Side-chain preferences of a minibinder directed at endoribonuclease YbeY

A surface that mixes exposed hydrocarbon, unpaired backbone groups and charges of both signs poses an awkward chemical problem: a binder must cover the nonpolar parts while compensating each polar group for the water it displaces. Such a surface on the bacterial endoribonuclease YbeY was the target of a 90-residue minibinder. All structures and binding outcomes described here were predicted by computation, and none was measured.

Target sequence: MPCAIDNRQRRVSFSRPRLARAAERALRALGRAGGEVEILVVDDAEMRRLNAAFRGVRRRTDVLAFPLETPEVGGRLVGEVVISAETAARQARRVGVDVATELDLLITHGVLHLVGYDDRDPVEAALMHERERDILSSGRRPPPSRLWKGLLHI

Starting binder sequence: MSLKDLEKYLEFLLELFKDLRLVQRAIKRYLERARRARARAESSGESASAKVEETKSSSPYGGSFEYKVSYTTGSGSSSMIVEAKFSQIE

Structure prediction before any mutation:
């Protein structure tokens, strides 16, 4: 079952099929093929609204992940991921990659959160970022190495 | 807190996450379960209680926020977690 993409913004153009394939690739790599995952793509204003709901979070957030059902291996994952397209575009410009490549990273990151990865602690963050790199590099066209500069500065 | 109070809290969460279809679905399913548990407790004379916990954890690179809700009746307990994990990739 393909991941559903709900695009709620018009400021940044992106390929819905590519983003869905990136999410599905990450799910498959994690043994969660067939999970029910929805991806909401929003602008910065909507991301700020959602962040305000989490009291005290004042920084710009690139990804929100809502793990709703995270069974042990073999069960059906259910989760929702929210990405700010405008923040993705800014980060892509900063590191010198196209926005599609940055979105591949953000959705892979969001899917890792759905299965229980965490980037609050430096050791856990390092494990998460290594997994992201492995997943993204496993395709026919690995991303440019400059993508990892923002990720590996933890 | 009462089961009625929990139901009002769940309705607040539904408005908070109004655009997130799967989050909405999970909260609605739990709300139905809580409503049925309250009806059973009322008809049987069982006591019932509920609890809401909000937990936040953060670092310079990301964090999490958790809405944990639960109820207990004479016939059992149930809980649900709505967790948001957030990251900042810059």
């Amino acid at each position: 079952m393909p991941c559903a993409i709900d695009n709620r913004q018009r400021r940044v153009s992106f390929s819905r099929p590519r983003l869905a394939r990136a999410a599905e690739r990450a799910l498959r790599a994690l043994g969660r093929a067939g999970g029910e995952v929805e991806i909401l793509v929003v602008d910065d204003a909507e991301m700020r609204r959602l962040n305000a709901a989490f009291r005290g979070v004042r920084r710009r957030t690139d990804v929100l992940a809502f793990p709703l059902e995270t069974p042990e291996v073999g069960g059906r994952l259910v989760g929702e991921v929210v990405i700010s397209a405008e923040t993705a575009a800014r980060q892509a410009r900063r590191v010198g990659v196209d926005v599609a490549t940055e979105l591949d990273l953000l959705i892979t990151h969001g899917v890792l959160h759905l299965v229980g990865y965490d980037d609050r602690d430096p050791v856990e963050a390092a494990l998460m970022h290594e997994r992201e790199r492995d997943i993204l590099s496993s395709g026919r066209r690995p991303p440019p190495s400059r993508l990892w500069k923002g990720l590996l500065h933890i | 807190m009462s089961l009625k109070d929990l139901e009002k809290y769940l309705e607040f969460l539904l408005e908070l996450f109004k655009d997130l279809r799967l989050v909405q679905r999970a909260i609605k399913r739990y709300l139905e379960r809580a409503r049925r548990a309250r009806a059973r407790a009322e008809s049987s004379g069982e006591s019932a209680s509920a609890k809401v916990e909000e937990t936040k954890s953060s670092s310079p690179y990301g964090g999490s926020f958790e809405y944990k809700v639960s109820y207990t009746t004479g016939s059992g307990s149930s809980s649900m977690i709505v967790e948001a994990k957030f990251s900042q990739i810059e």

In the starting model, binder residues 16 to 25, spanning the turn between the first and second helices, lay against target F54, F66, E38 and E80. The binder's third strand paired with the target backbone from D62 to A65 and ended in a short tail. Each round applied one or more swaps to the incumbent, the best binder so far, and was judged against it.

1. K85R, in the binder's third strand, left predicted affinity about the same. Like lysine, arginine paired through its backbone with target A65, rested on target H113 and hydrogen-bonded to the backbone of target Y117, so the two long basic residues appeared interchangeable. A salt bridge from binder E90 to target R60 disappeared without evident cost. The starting design remained the incumbent.

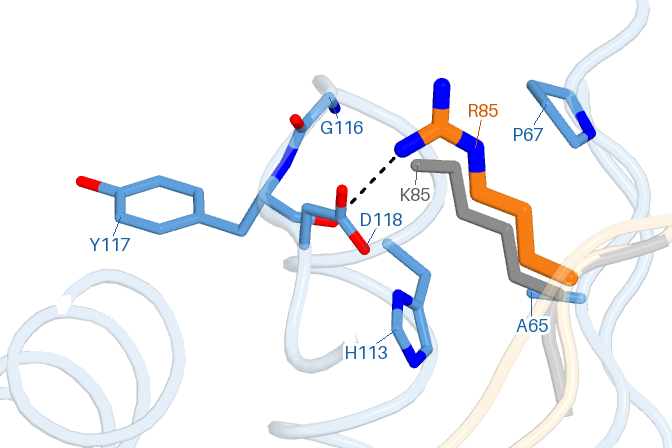
K85R near target A65, H113 and Y117, with the old side chain in gray, the new one in orange and target residues in blue. Each close-up shows one of several predicted models, with close polar atoms joined by dashes; the discussion ignores those that don't recur across predictions.

2. S59E, in the first strand, made no appreciable difference to predicted affinity. Serine had touched target R120 and hydrogen-bonded to its backbone, whereas glutamate only lay against it and formed no salt bridge. New hydrogen bonds elsewhere, including one from binder S64 to target R120, may have offset the loss. The swap was not kept.

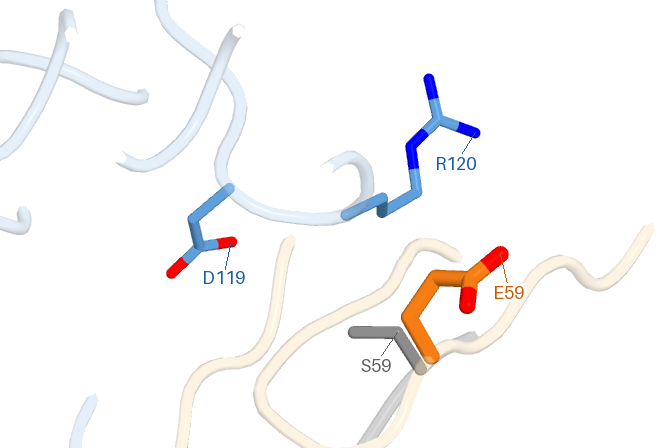
S59E beside target D119 and R120.

3. With L20F+F86E, predicted affinity was essentially unchanged. In the loop between the helices, phenylalanine kept leucine's contacts with target L40, F66 and E80 and reached target L50, F54 and V82 as well. In the third strand, glutamate met target T61 and L64 in place of V57. A gain at one position could have masked a loss at the other, or both could have been neutral. Neither was carried forward.

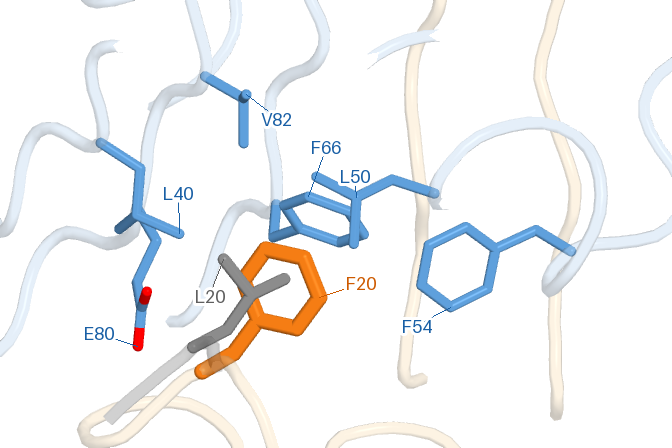
L20F among target L40, L50, F54, F66, E80 and V82.

4. The tail swap Q88S had little effect on predicted affinity. Glutamine had hydrogen-bonded to target R59 and leaned on target R60, while the shorter serine only grazed target R60 and D62. The lost contacts were apparently worth little, as is common for polar interactions that compete with water. The incumbent stood.

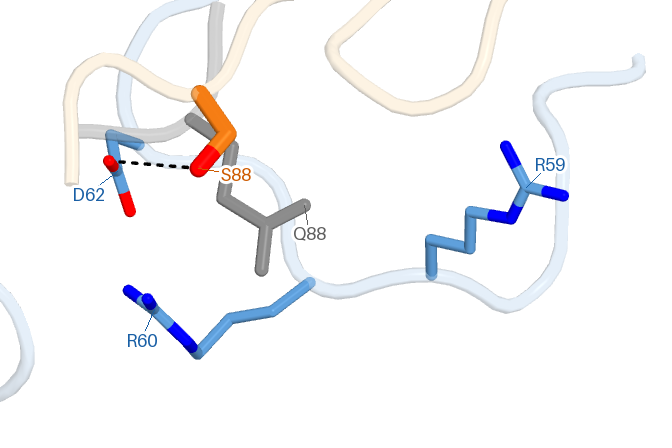
Q88S with target R59, R60 and D62.

5. K56L, in the first strand, increased predicted affinity. Lysine's hydrogen bond to the backbone of target R55 gave way to leucine's contacts with target G56 and V57. A nonpolar side chain probably suited this loop because it could cover the valine without stripping water from a charge. Although the salt bridge from binder E90 to target R60 was lost, this variant became the incumbent.

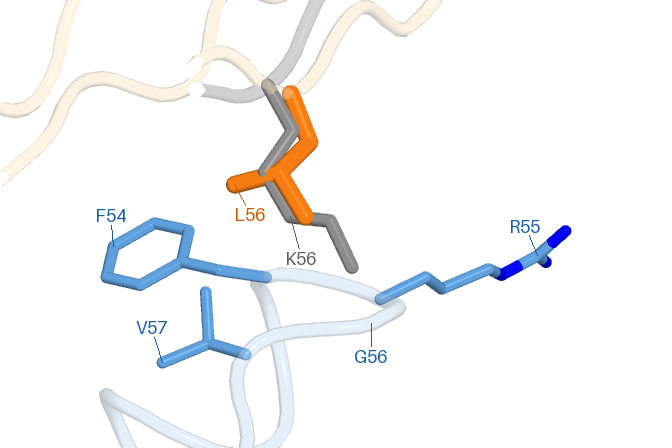
K56L alongside target F54, R55, G56 and V57.

6. E83F, in the third strand, caused a large decrease in predicted affinity. Glutamate had only brushed target A65, F66 and P67, and phenylalanine settled against that proline. Elsewhere some contacts formed, but binder L56, P60 and F65 lost interactions with target V57, R59 and R55, respectively. The ring may have shifted the binder's seating, although the local contacts did not explain so large a drop. Glutamate was retained.

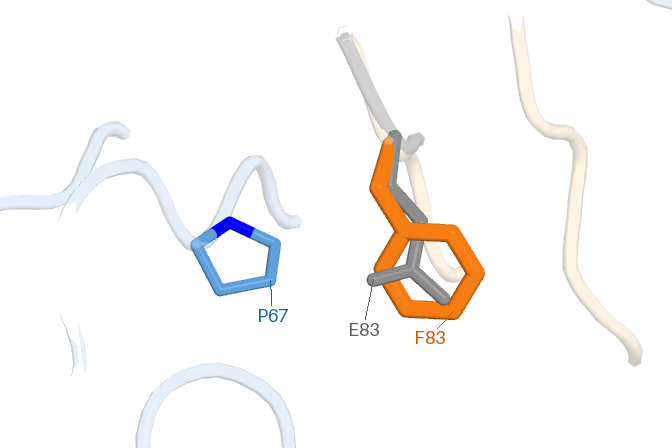
E83F next to target P67.

7. K85Y+S87K, both in the third strand, decreased predicted affinity. Tyrosine preserved the pairing with target A65 and lay on target P67 and H113. Lysine at binder position 87 gained a salt bridge to target D62 but gave up serine's hydrogen bonds to target H109, H113 and D119. A small hydroxyl plausibly fitted that polar cluster better than a long cation, though the round could not assign the loss to either swap. Both were dropped.

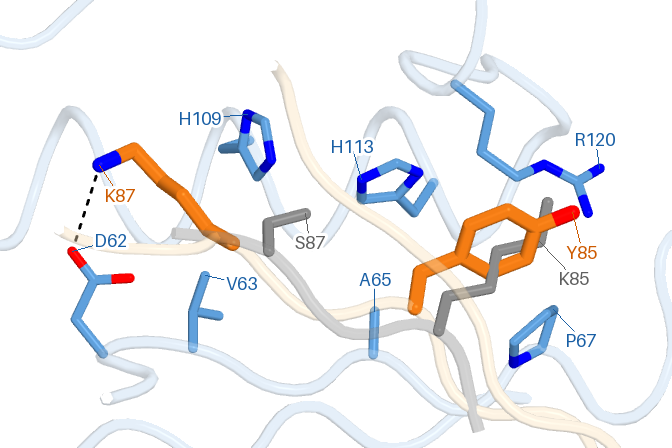
K85Y+S87K with target D62, V63, A65, P67, H109 and H113.

8. After F86N, in the same strand, predicted affinity decreased. Phenylalanine had covered target V57 and R59, whereas asparagine touched and hydrogen-bonded to target T61. Binder L56 also lost its hold on target V57. The new bond seemingly failed to repay the loss of nonpolar cover, and the incumbent was kept.

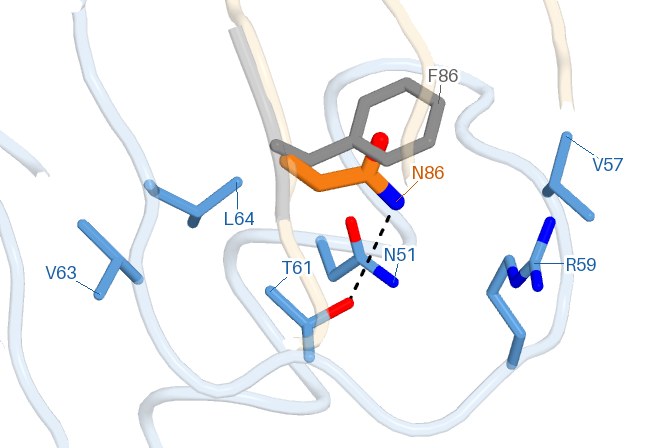
F86N near target V57, R59, T61 and L64.

9. The neighbouring swap K85T decreased predicted affinity. Threonine maintained the pairing with target A65 and the contact with target H113, and even added a hydrogen bond to the backbone of that alanine, so the contacts offered no clear explanation. Since arginine had been tolerated, a long basic side chain may have been preferable here. Lysine stayed.

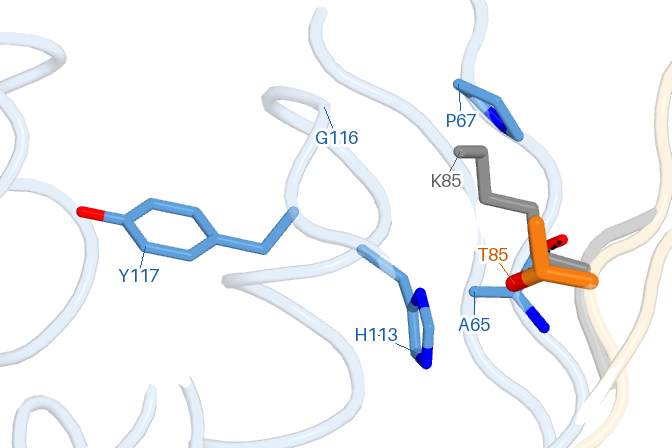
K85T beside target A65, P67, H113 and Y117.

10. E90R reversed the charge of the binder's last side chain and increased predicted affinity. In the incumbent, glutamate had offered only a backbone hydrogen bond to target D62. Arginine kept this, extended along target Q91, V95 and L151, formed a salt bridge with target E102 and hydrogen-bonded to the backbone of target L147 and K149. Its hydrocarbon stem and cationic, hydrogen-donating tip probably matched the mixed lining of this site. The new incumbent carried K56L+E90R.

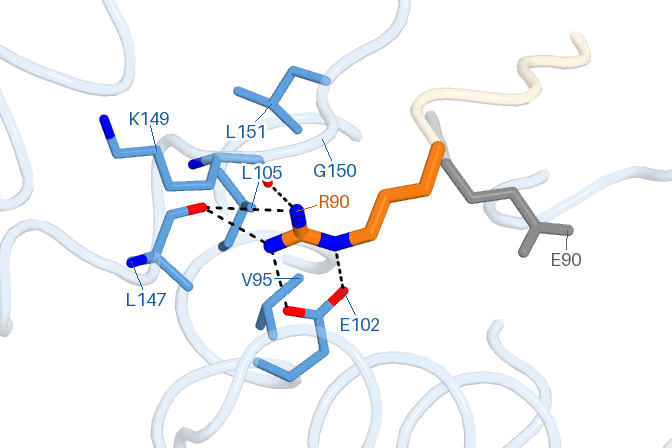
E90R among target V95, E102, L147, K149 and L151.

11. F86M, in the third strand, held predicted affinity roughly level. Methionine preserved the contact with target V57 and also touched target F54 and L64. An aromatic ring was evidently unnecessary. Taken with the decrease for asparagine and the neutral pair containing glutamate, this suggested that side-chain reach mattered here. The incumbent kept phenylalanine.

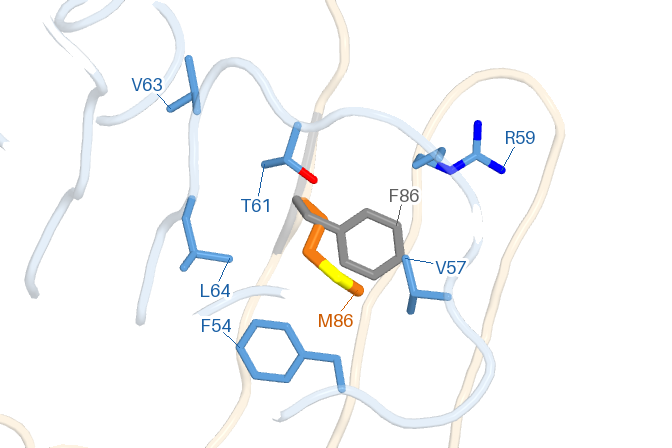
F86M with target F54, V57 and L64.

12. A decrease in predicted affinity followed R25L, in the second helix.

Wait for the contacts to be compared and the likely cause was simple: arginine had formed a salt bridge with target E36, while leucine found no lasting partner. Added hydrocarbon seemed of no use where it removed a charge pair and covered nothing, and the swap was discarded.

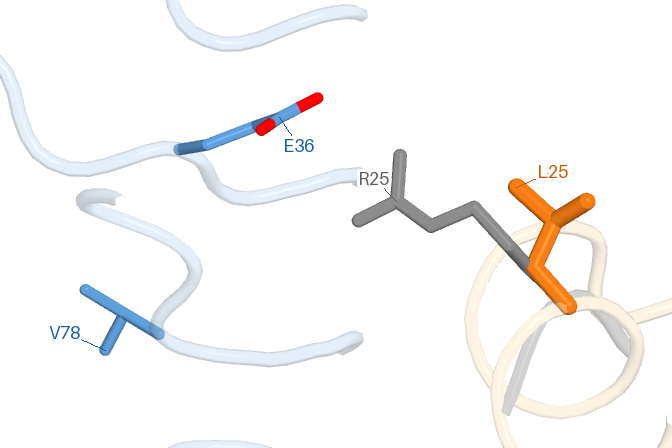
R25L near target E36 and V78.

13. D19L+F65I increased predicted affinity. In the loop between the helices, aspartate had formed a salt bridge with target R8 but also sat near the like charge of target E46. Leucine removed that repulsion and nestled against target E46 and L50. In the second strand, isoleucine kept the contact with target F54 and lost that with target R55. Smaller gains and losses occurred across the interface. Replacing a conflicted charge with nonpolar contact was a plausible cause, but neither swap was tested alone. Both entered the incumbent.

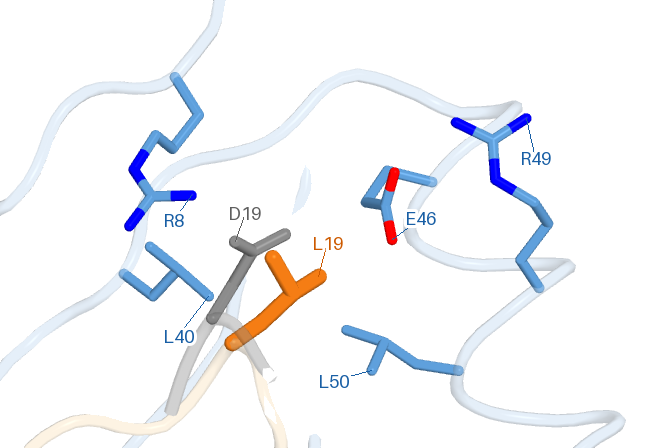
D19L with target R8, E46, R49 and L50.

14. With L20F+A26T, predicted affinity decreased. The loop phenylalanine again spread beyond target F66 and E80 to target L40, L50, F54 and V82. Threonine, in the second helix, touched target T70 as well as L68, while binder L16 lost contact with target A53. These changes did not reveal which swap was responsible, but neither pair containing L20F had turned its broader contact into a gain. The incumbent was unchanged.

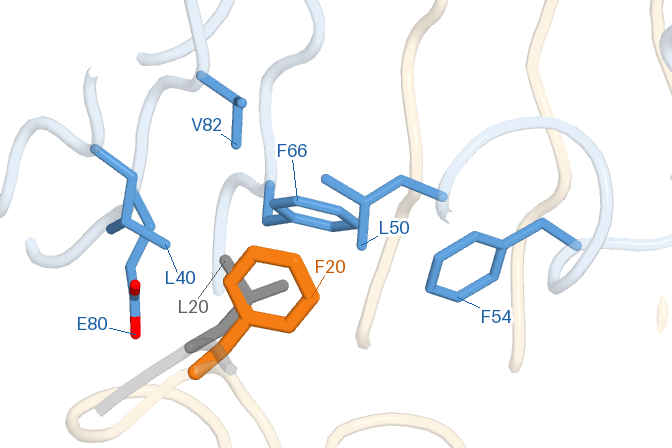
L20F surrounded by target L40, L50, F54, F66, E80 and V82.

15. P60D, in the loop after the first strand, left predicted affinity much as it was. Both residues hydrogen-bonded through their backbone to target R59, and aspartate made no salt bridge with it. The side chain probably mattered little to this main-chain interaction, and proline was retained.

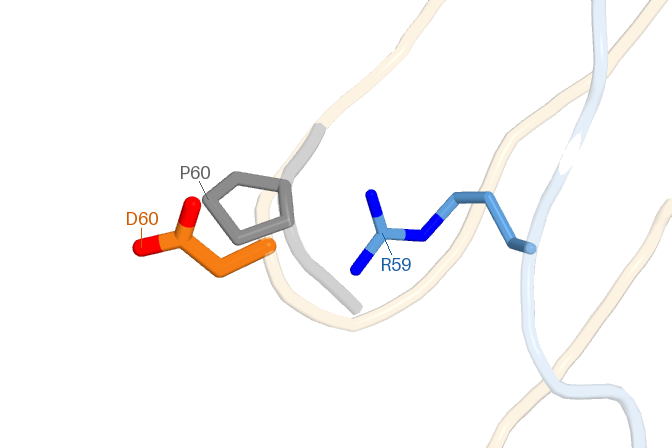
P60D next to target R59.

The best design overall was the incumbent from round 13, which carried D19L+K56L+F65I+E90R. Its predicted affinity was far higher than that of the starting binder, and its interface was modelled with confidence.

Final binder sequence: MSLKDLEKYLEFLLELFKLLRLVQRAIKRYLERARRARARAESSGESASAKVEETLSSSPYGGSIEYKVSYTTGSGSSSMIVEAKFSQIR

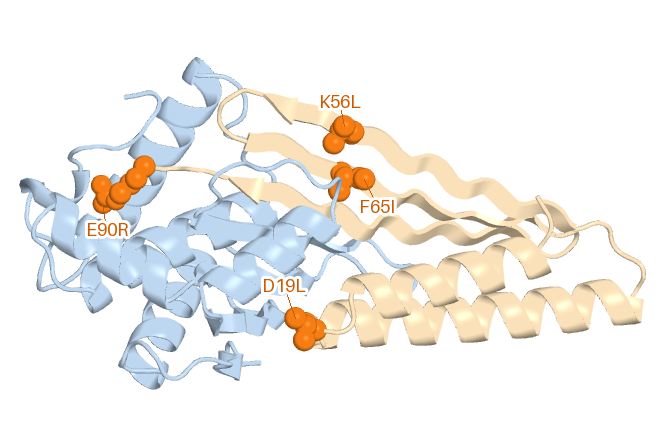
The whole final complex, with the target in pale blue, the binder in pale orange and the side chains that differ from the start as orange spheres.

Overall, the predictions favored a binder whose third strand paired with the target backbone from D62 to E69, while binder L16, F17, L20, I65 and A84 covered the patch around target F54 and F66. On this framework they favored leucine at binder position 56, arginine at 90 reaching target E102 and, as a pair, leucine at 19 with isoleucine at 65. They also supported keeping arginine at binder position 25 opposite target E36, a long basic residue at 85, phenylalanine or methionine at 86 and, less certainly, serine at 87. Binder positions 59, 60 and 88 tolerated the swaps tried. The models disfavored phenylalanine at binder position 83 most strongly, as well as leucine at 25, threonine at 85 and asparagine at 86, and added contact alone was no guarantee of higher predicted affinity.